# Nanobody substitutions against a STAS/SEC14 domain-containing protein

The target was a STAS/SEC14 domain-containing protein from Thermodesulfobacteriota.

Target sequence: MDNPRIEWIRKEGRRCLQFIFHGKFTETDARTAVEEWRQIIAAAPEEQIILIWNCLEMNDYDQQARTLWQNACKEMKNRIEVIWVITNSILIRMGASVISVFTSLKIKVVGSEKEIRI

Starting nanobody, numbered sequentially along the chain: QVQLQESGGGLVQPGGSLRLSCAASGDMRIAQYVGWYRQSPGKQRELVATINLYAGHLHVYSVKGRFTISRENAKNAWYLQMNSLKPEDTGVYYCHAVLGGSYESWGQGTQVTVSS

A model of the two together, with the target as the first chain:
């Protein structure tokens, strides 16, 4: 099973790229997902994209996975408008904060999907 | 339960240095992150520096190049060395630990004031 599953969705008339994580996000998961993410971005129109990291079913991650994900964020920074992270986990919130610090991307953490403001 | 206590805050002139200390009491065996946040007047609390303890060999990142986080003896204390301080560094500094997916602990805060 893919982790995360990556899919286009619409929210409030805007296309968003949603990443649905579950369980533990491993180094192997991250390597596979970053390659898929690259291909999706390359095939999409050249505009900035709203990302949604749906982490409600996520409970842990490898440090290497976070580093790979952070590097992918840096690589694709000019294609990212904002990242919404949905989590009730303090551990996941801290991981997102570290990524925000290292990339200077706009990352907003919320407890539920209804708190997203587009 | 883990309790955290900051020390080392105070008044310093611009260009000066301070070293903040965080002492932890209680069980730190399951700690995953330790770090420092600050809250400047009129702003939200923001991450300053953190160490990920889970992998054992952690590189540290500080938001400000003038600030360095370190940990002594890997277990019960961590520090924030603040150099070349500026008035905009004024605020309340909190030590912080994440001890599980849903559990975190905060210190009470220590005031840092950078003023002529």
């Amino acid at each position: 099973m893919d982790n995360p599953r990556i899919e286009w969705i619409r929210k409030e008339g805007r296309r968003c790229l949603q990443f649905i994580f579950h369980g533990k996000f491993t180094e192997t998961d991250a390597r596979t997902a970053v390659e898929e993410w690259r291909q999706i971005i390359a095939a999409a129109p050249e505009e900035q994209i709203i990302l949604i990291w749906n982490c409600l079913e996520m409970n842990d991650y490898d440090q290497q996975a976070r580093t790979l994900w952070q590097n992918a964020c840096k690589e694709m920074k000019n294609r990212i408008e904002v990242i919404w992270v949905i989590t009730n986990s303090i551990l996941i919130r801290m991981g997102a904060s570290v990524i925000s610090v290292f990339t200077s991307l706009k990352i907003k953490v919320v407890g539920s999907e209804k708190e997203i403001r587009i | 339960q883990v309790q955290l206590q900051e020390s080392g805050g105070g008044l310093v002139q611009p260009g000066g240095s301070l070293r903040l200390s965080c002492a932890a009491s209680g069980d730190m065996r399951i700690a995953q992150y330790v770090g420092w946040y600050r809250q400047s007047p009129g702003k939200q609390r923001e991450l300053v520096a953190t160490i990920n303890l889970y992998a054992g060999h952690l590189h540290v990142y500080s938001v400000k190049g003038r600030f360095t986080i370190s940990r002594e003896n890997a277990k019960n204390a961590w520090y924030l060395q603040m150099n070349s301080l500026k008035p905009e560094d004024t605020g309340v500094y909190y030590c912080h630990a994440v001890l599980g997916g849903s559990y975190e602990s905060w210190g009470q805060g220590t005031q840092v004031t950078v003023s002529s």

All structures and binding outcomes described here were computed, not measured.

## Step 1: T50F, G101R, E104F

Substituting T to F at position 50, G to R at position 101 and E to F at position 104 made predicted binding much weaker. In CDR3, G101 had hydrogen-bonded to the backbone of target I90 and L91, and E104 had formed a salt bridge with target R93. The variant could not be placed reliably, and the starting design remained the incumbent.

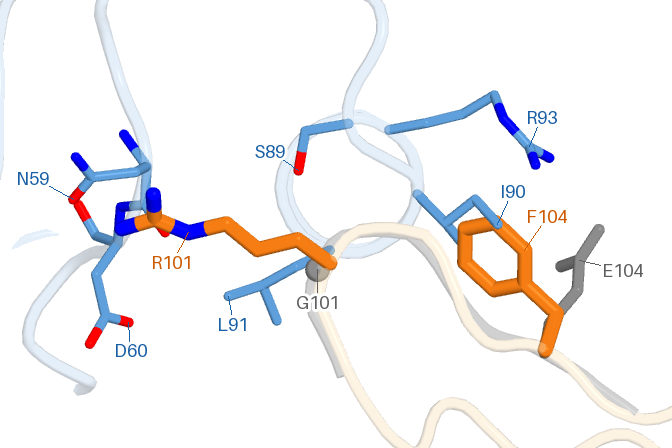
G101R and E104F overlaid on the earlier pose near target I90, L91 and R93, with old side chains gray, new ones orange and target residues blue. Each close-up shows one of several predicted models, with close polar atoms joined by dashes; only those that persist from model to model count as bonds in the text.

## Step 2: G100P

G to P at position 100 sharply lowered predicted affinity, leaving no dependable pose. The glycine had made no steady target contact, so proline may have distorted the CDR3 backbone.

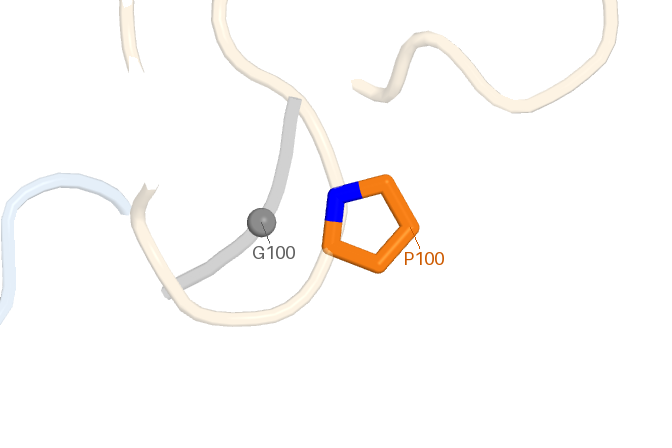
G100P overlaid on the earlier pose.

## Step 3: N52D, Y54D

Predicted binding was stronger with N to D at position 52 and Y to D at position 54. In CDR2, D52 kept the hydrogen bond to target Q63 and added a salt bridge with target R66. Position 54 traded a glancing contact with target D60 for packing against Q63. Charge pairing plausibly helped, although neither substitution was tested alone. Both were carried forward.

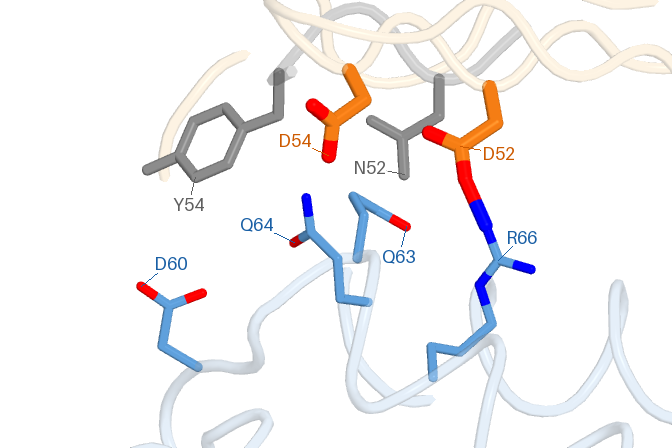
N52D and Y54D beside target D60, Q63 and R66.

## Step 4: Y33N, Y103S

Together, Y to N at position 33 and Y to S at position 103 were expected to reduce affinity greatly. In CDR1, Y33 had hydrogen-bonded to target Y61 and rested against M94 and V98, whereas Y103 only grazed target I90. The new pose was uncertain, but asparagine would probably cover that nonpolar patch poorly.

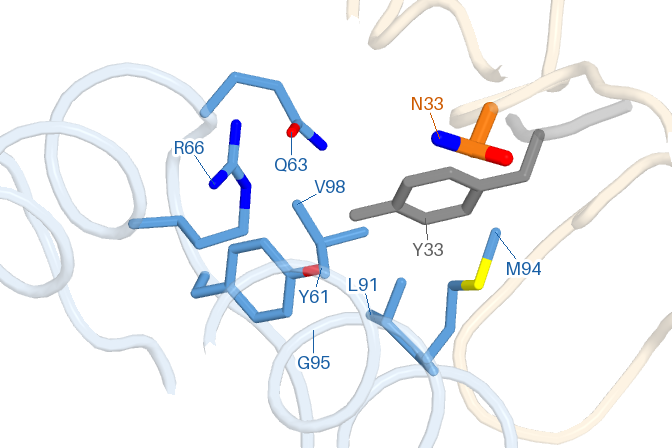
Y33N near target Y61, M94 and V98.

## Step 5: D52L, V98L, Y103Q

With D to L at position 52, V to L at position 98 and Y to Q at position 103, predicted affinity was far lower. No reliable pose emerged. Leucine could not reproduce D52's polar bonds, and enlarging binder V98 may have crowded target I90 and M94.

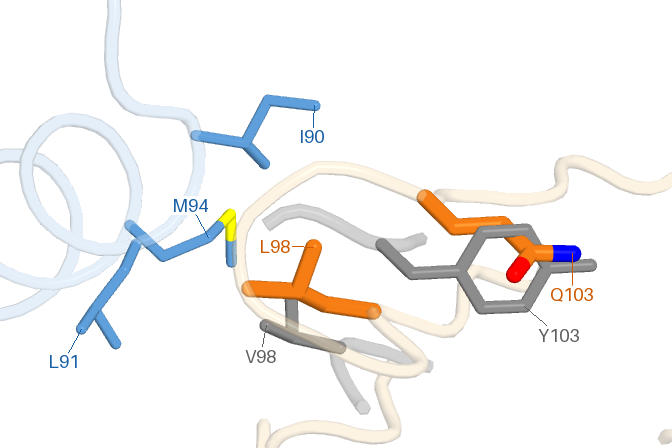
V98L and Y103Q near target I90, L91 and M94.

## Step 6: T50Y, H96F, G101M

Combining T to Y at position 50, H to F at position 96 and G to M at position 101 gave much weaker predicted binding. The original residues had lightly touched the target helix between L91 and V98. Larger side chains may not have fitted, though the pose was too uncertain to tell.

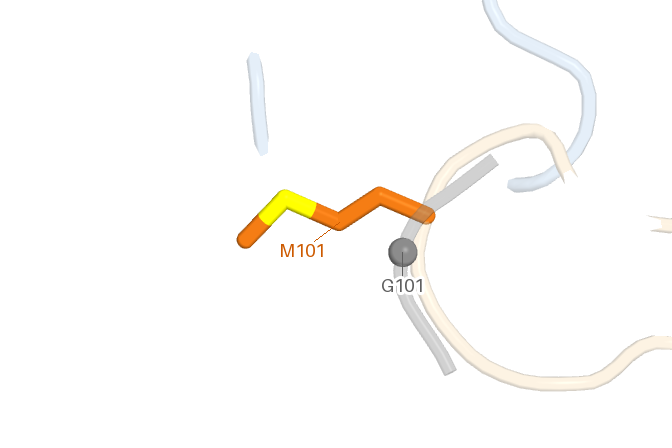
G101M superimposed on the earlier pose.

## Step 7: I30S, Y103D, E104G

Predicted affinity fell steeply after I to S at position 30, Y to D at position 103 and E to G at position 104. Binder I30 had lacked steady contacts, but E104 had engaged target I90 and R93. Losing that side chain was one possible reason the variant had no credible placement.

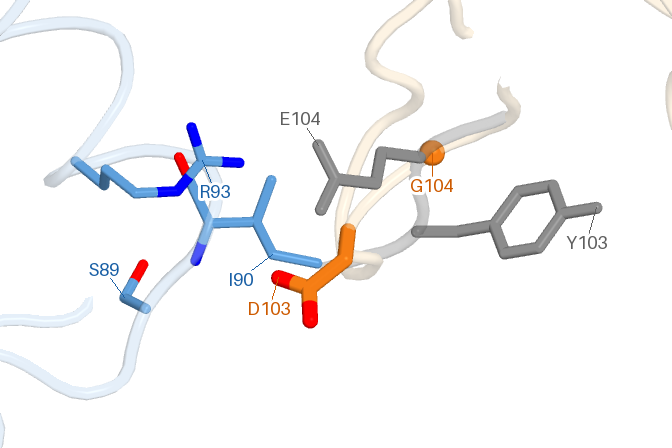
Y103D and E104G overlaid on the earlier pose near target I90 and R93.

## Step 8: T50V, H57F, G101P

T to V at position 50, H to F at position 57 and G to P at position 101 weakened predicted binding. V50 packed against target M94, P101 made backbone hydrogen bonds with target S89 and I90, and position 57 still had no steady partner. Target L91 also gained packing, so the contacts did not explain the decline.

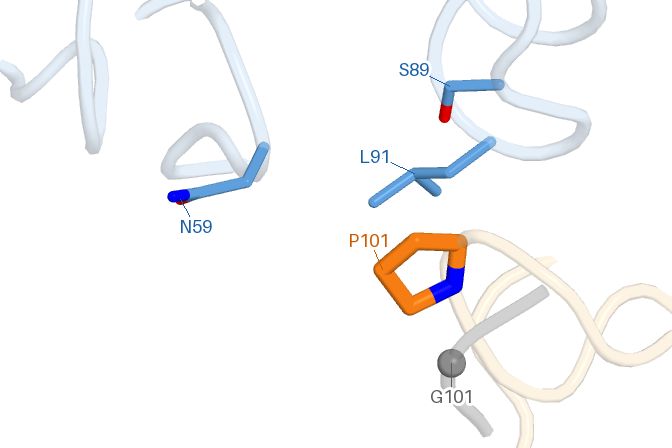
G101P beside target N59, S89 and L91.

## Step 9: D52Y, H57S

Pairing D to Y at position 52 with H to S at position 57 made predicted affinity much lower, with no trustworthy pose. Because H57 had no steady contact, suspicion fell mainly on the loss of D52's bonds to target Q63 and R66.

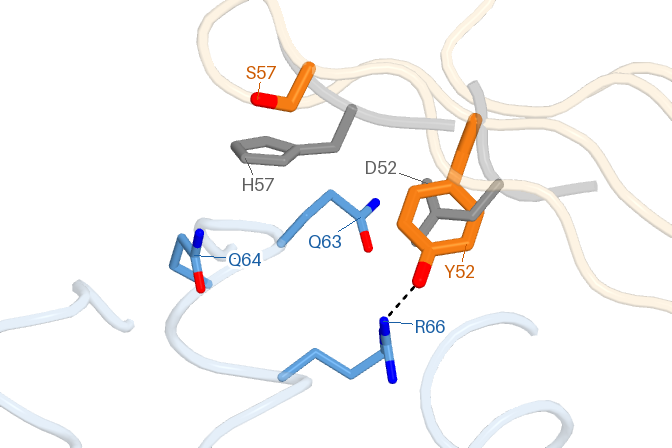
D52Y and H57S with target Q63 and R66.

## Step 10: D52F, E104D

D to F at position 52 and E to D at position 104 were expected to reduce affinity severely. The new contacts were unresolved. Phenylalanine offered no polar group to target Q63, while aspartate kept the charge but may have been too short to reach target R93.

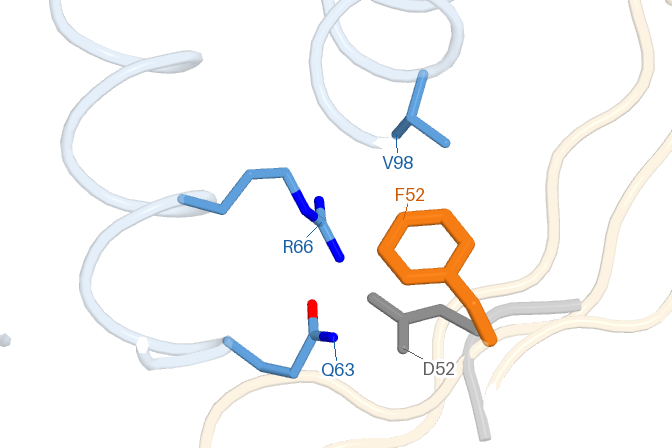
D52F overlaid on the earlier pose near target Q63, R66 and V98.

## Step 11: Y33F

Y to F at position 33 made predicted binding much stronger. The ring stayed against target M94 but lost its hydrogen bond to Y61 and its packing with V98, while binder L47 lost contact with target V101. Those losses did not explain the gain; possibly the hydroxyl had been costly to bury in nonpolar surroundings. F33 joined the incumbent.

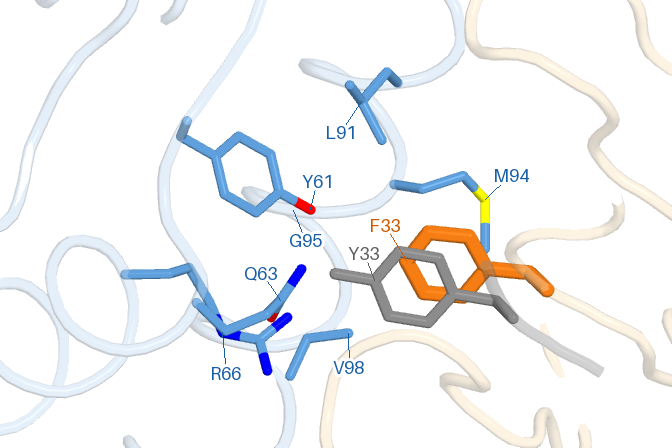
Y33F among target Y61, L91, M94 and V98.

## Step 12: Q32R, G101L

Predicted affinity was lower with Q to R at position 32 and G to L at position 101. R32 formed a salt bridge with target D60 and leaned on L91, and L101 also met target D60. However, binder L58 and V60 lost contact with target F102, and binder H96 with target M94, perhaps outweighing the gains.

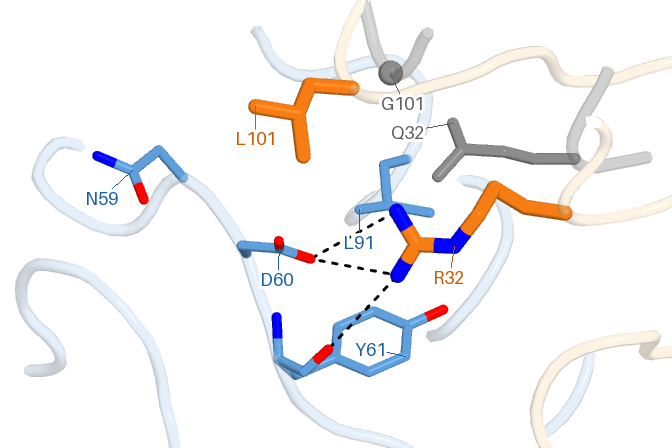
Q32R and G101L near target D60 and L91.

## Step 13: T50N, Y103H

After T to N at position 50 and Y to H at position 103, predicted binding was far weaker and the pose indeterminate. The original residues had only brushed target M94 and I90, respectively, which left so large a loss unexplained.

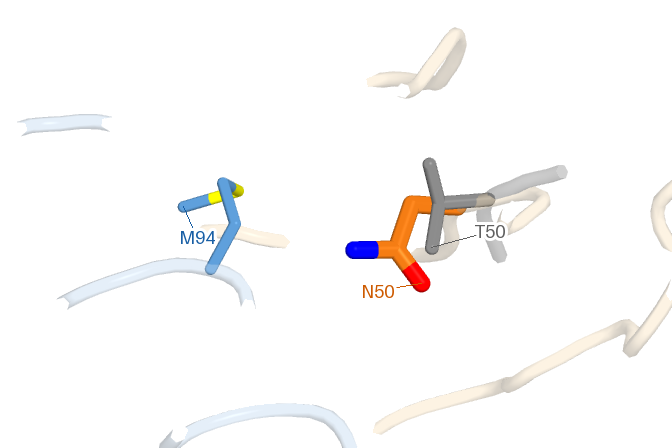
T50N beside target M94.

## Step 14: Q32R, L58Y, S102N

Q to R at position 32, L to Y at position 58 and S to N at position 102 left predicted affinity essentially unchanged. In a shifted pose, R32 bonded to target D60 and the Y61 backbone, and N102 to the backbone of target I90. Position 58 stopped packing against target F102, and binder V60 against target V98 and V101. Gains and losses apparently balanced, and the incumbent was retained.

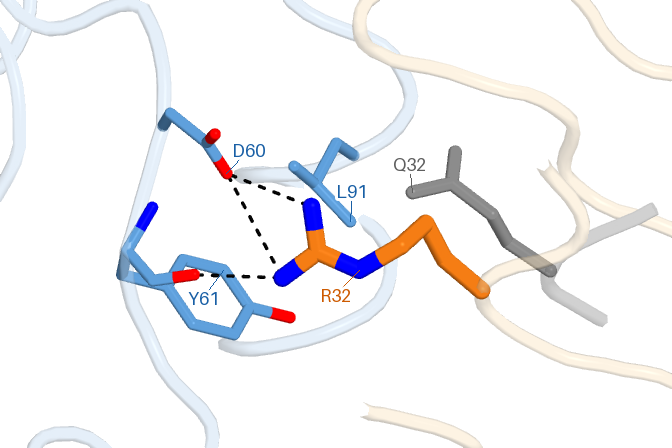
Q32R near target D60, Y61 and L91.

## Step 15: H59V

H to V at position 59 was expected to reduce affinity. Both residues merely grazed target F102, but the salt bridge from binder D52 to target R66 disappeared, suggesting an indirect effect on CDR2.

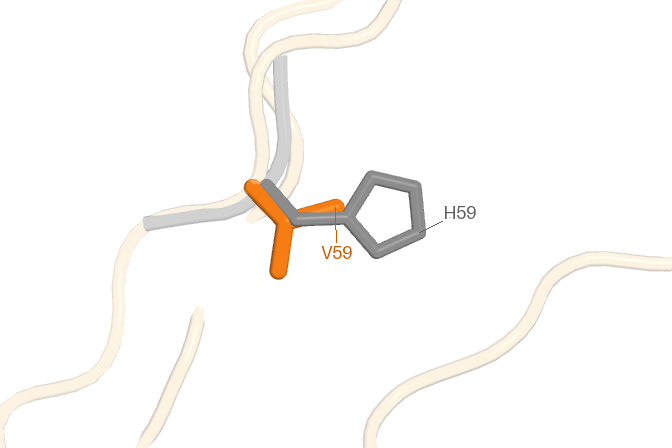
The H59V substitution in close-up.

## Step 16: V98I, G101V

Much weaker predicted binding followed V to I at position 98 and G to V at position 101. Binder V98 had nestled against target I90 and M94, with G101 skimming target S89 to L91. No convincing pose remained, perhaps because the added bulk disturbed CDR3.

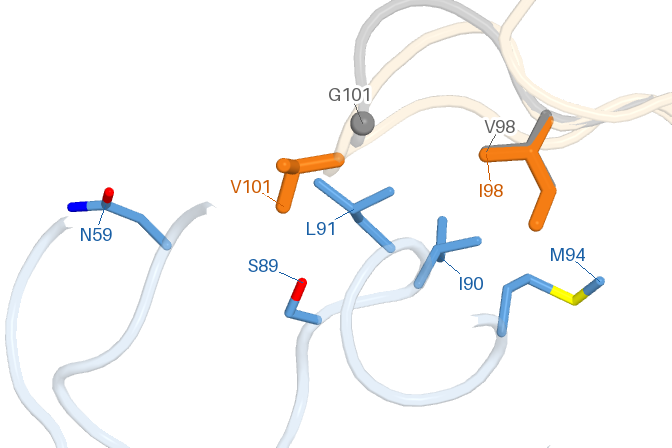
V98I and G101V overlaid on the earlier pose near target I90, L91 and M94.

## Step 17: Q32L, Y103N, E104N

Introducing Q to L at position 32, Y to N at position 103 and E to N at position 104 greatly lowered predicted affinity. The new pose was doubtful. Q32 and Y103 had made only marginal contacts, so removing the charge opposite target R93 was a plausible contributor.

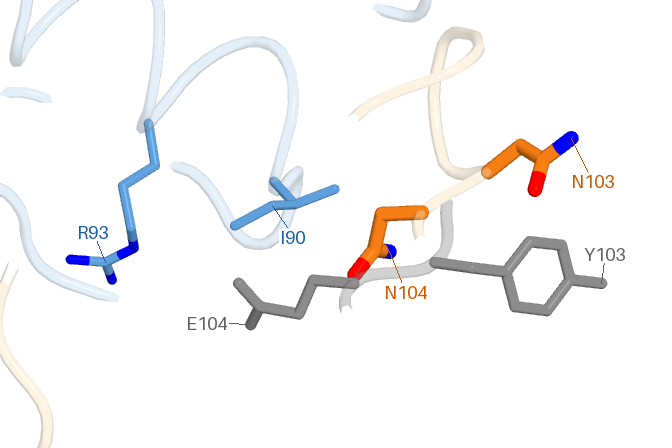
Y103N and E104N beside target I90 and R93.

## Step 18: D52N, D54L, G101N

Predicted affinity was higher with D to N at position 52, D to L at position 54 and G to N at position 101. N52 exchanged the salt bridge with target R66 for a hydrogen bond to Q63, L54 maintained packing against target Q63, and N101 had no steady contact. The salt bridge was evidently dispensable here, though the source of the gain was unclear. All three substitutions were kept.

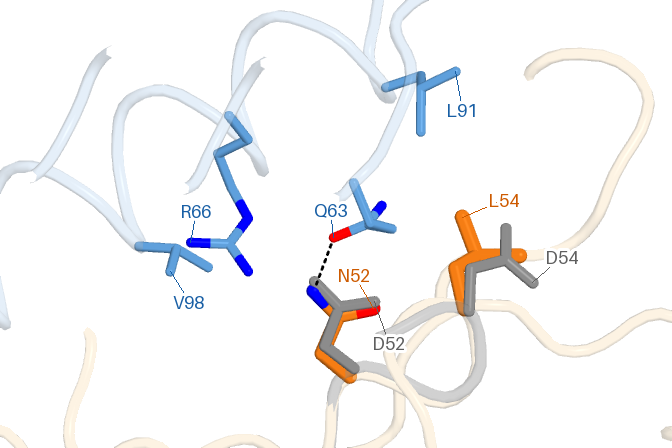
D52N and D54L near target Q63 and R66.

## Step 19: S102E

S to E at position 102 was expected to enhance affinity. Serine had scarcely reached target I90. Glutamate packed against target S89 and I90 and hydrogen-bonded to S89 and the backbone of I90 and L91. Its carboxylate probably suited the start of this helix, where backbone NH groups typically lack partners. E102 was kept.

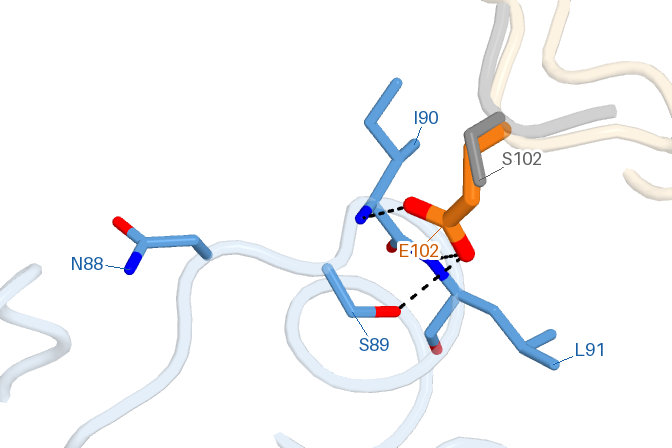
S102E beside target S89, I90 and L91.

## The final design and what the target favored

The best design was the incumbent after step 19, with far stronger predicted binding than the start. It carried F33, L54, N101 and E102, with position 52 restored to asparagine.

Final sequence: QVQLQESGGGLVQPGGSLRLSCAASGDMRIAQFVGWYRQSPGKQRELVATINLLAGHLHVYSVKGRFTISRENAKNAWYLQMNSLKPEDTGVYYCHAVLGNEYESWGQGTQVTVSS

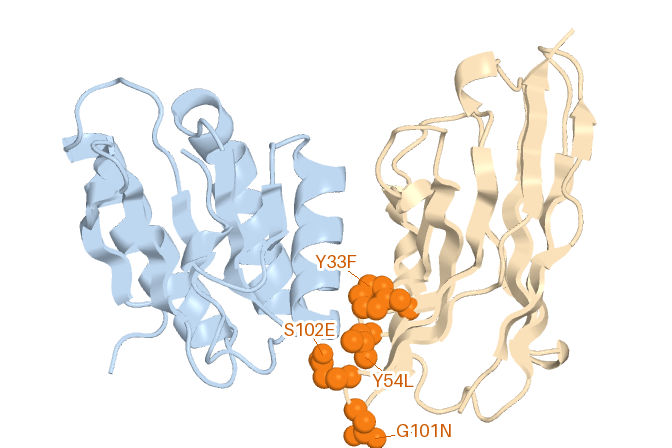
The final complex, with the target pale blue, the binder pale orange and side chains that differ from the start as orange spheres.

The predictions favored nonpolar cover for the target's helical surface from I90 to F102. Binder F33, H96 and V98 met target M94, binder L58 met target F102, and binder V60 covered target V98, V101 and F102. At position 33, phenylalanine was clearly preferred to tyrosine.

Around this core, the predictions favored a small polar residue at position 52 for target Q63, with binder L54 and A55 packing alongside. They also favored glutamate at position 102 for target S89 to L91, and at position 104 for target R93.

The predictions disfavored proline at binder position 100 and valine at 59, each tested alone. Bulky residues at 52, larger residues at 98 and replacements of T50, Y103 or E104 also accompanied lower predicted affinity, but always in combinations, so their individual costs remained uncertain.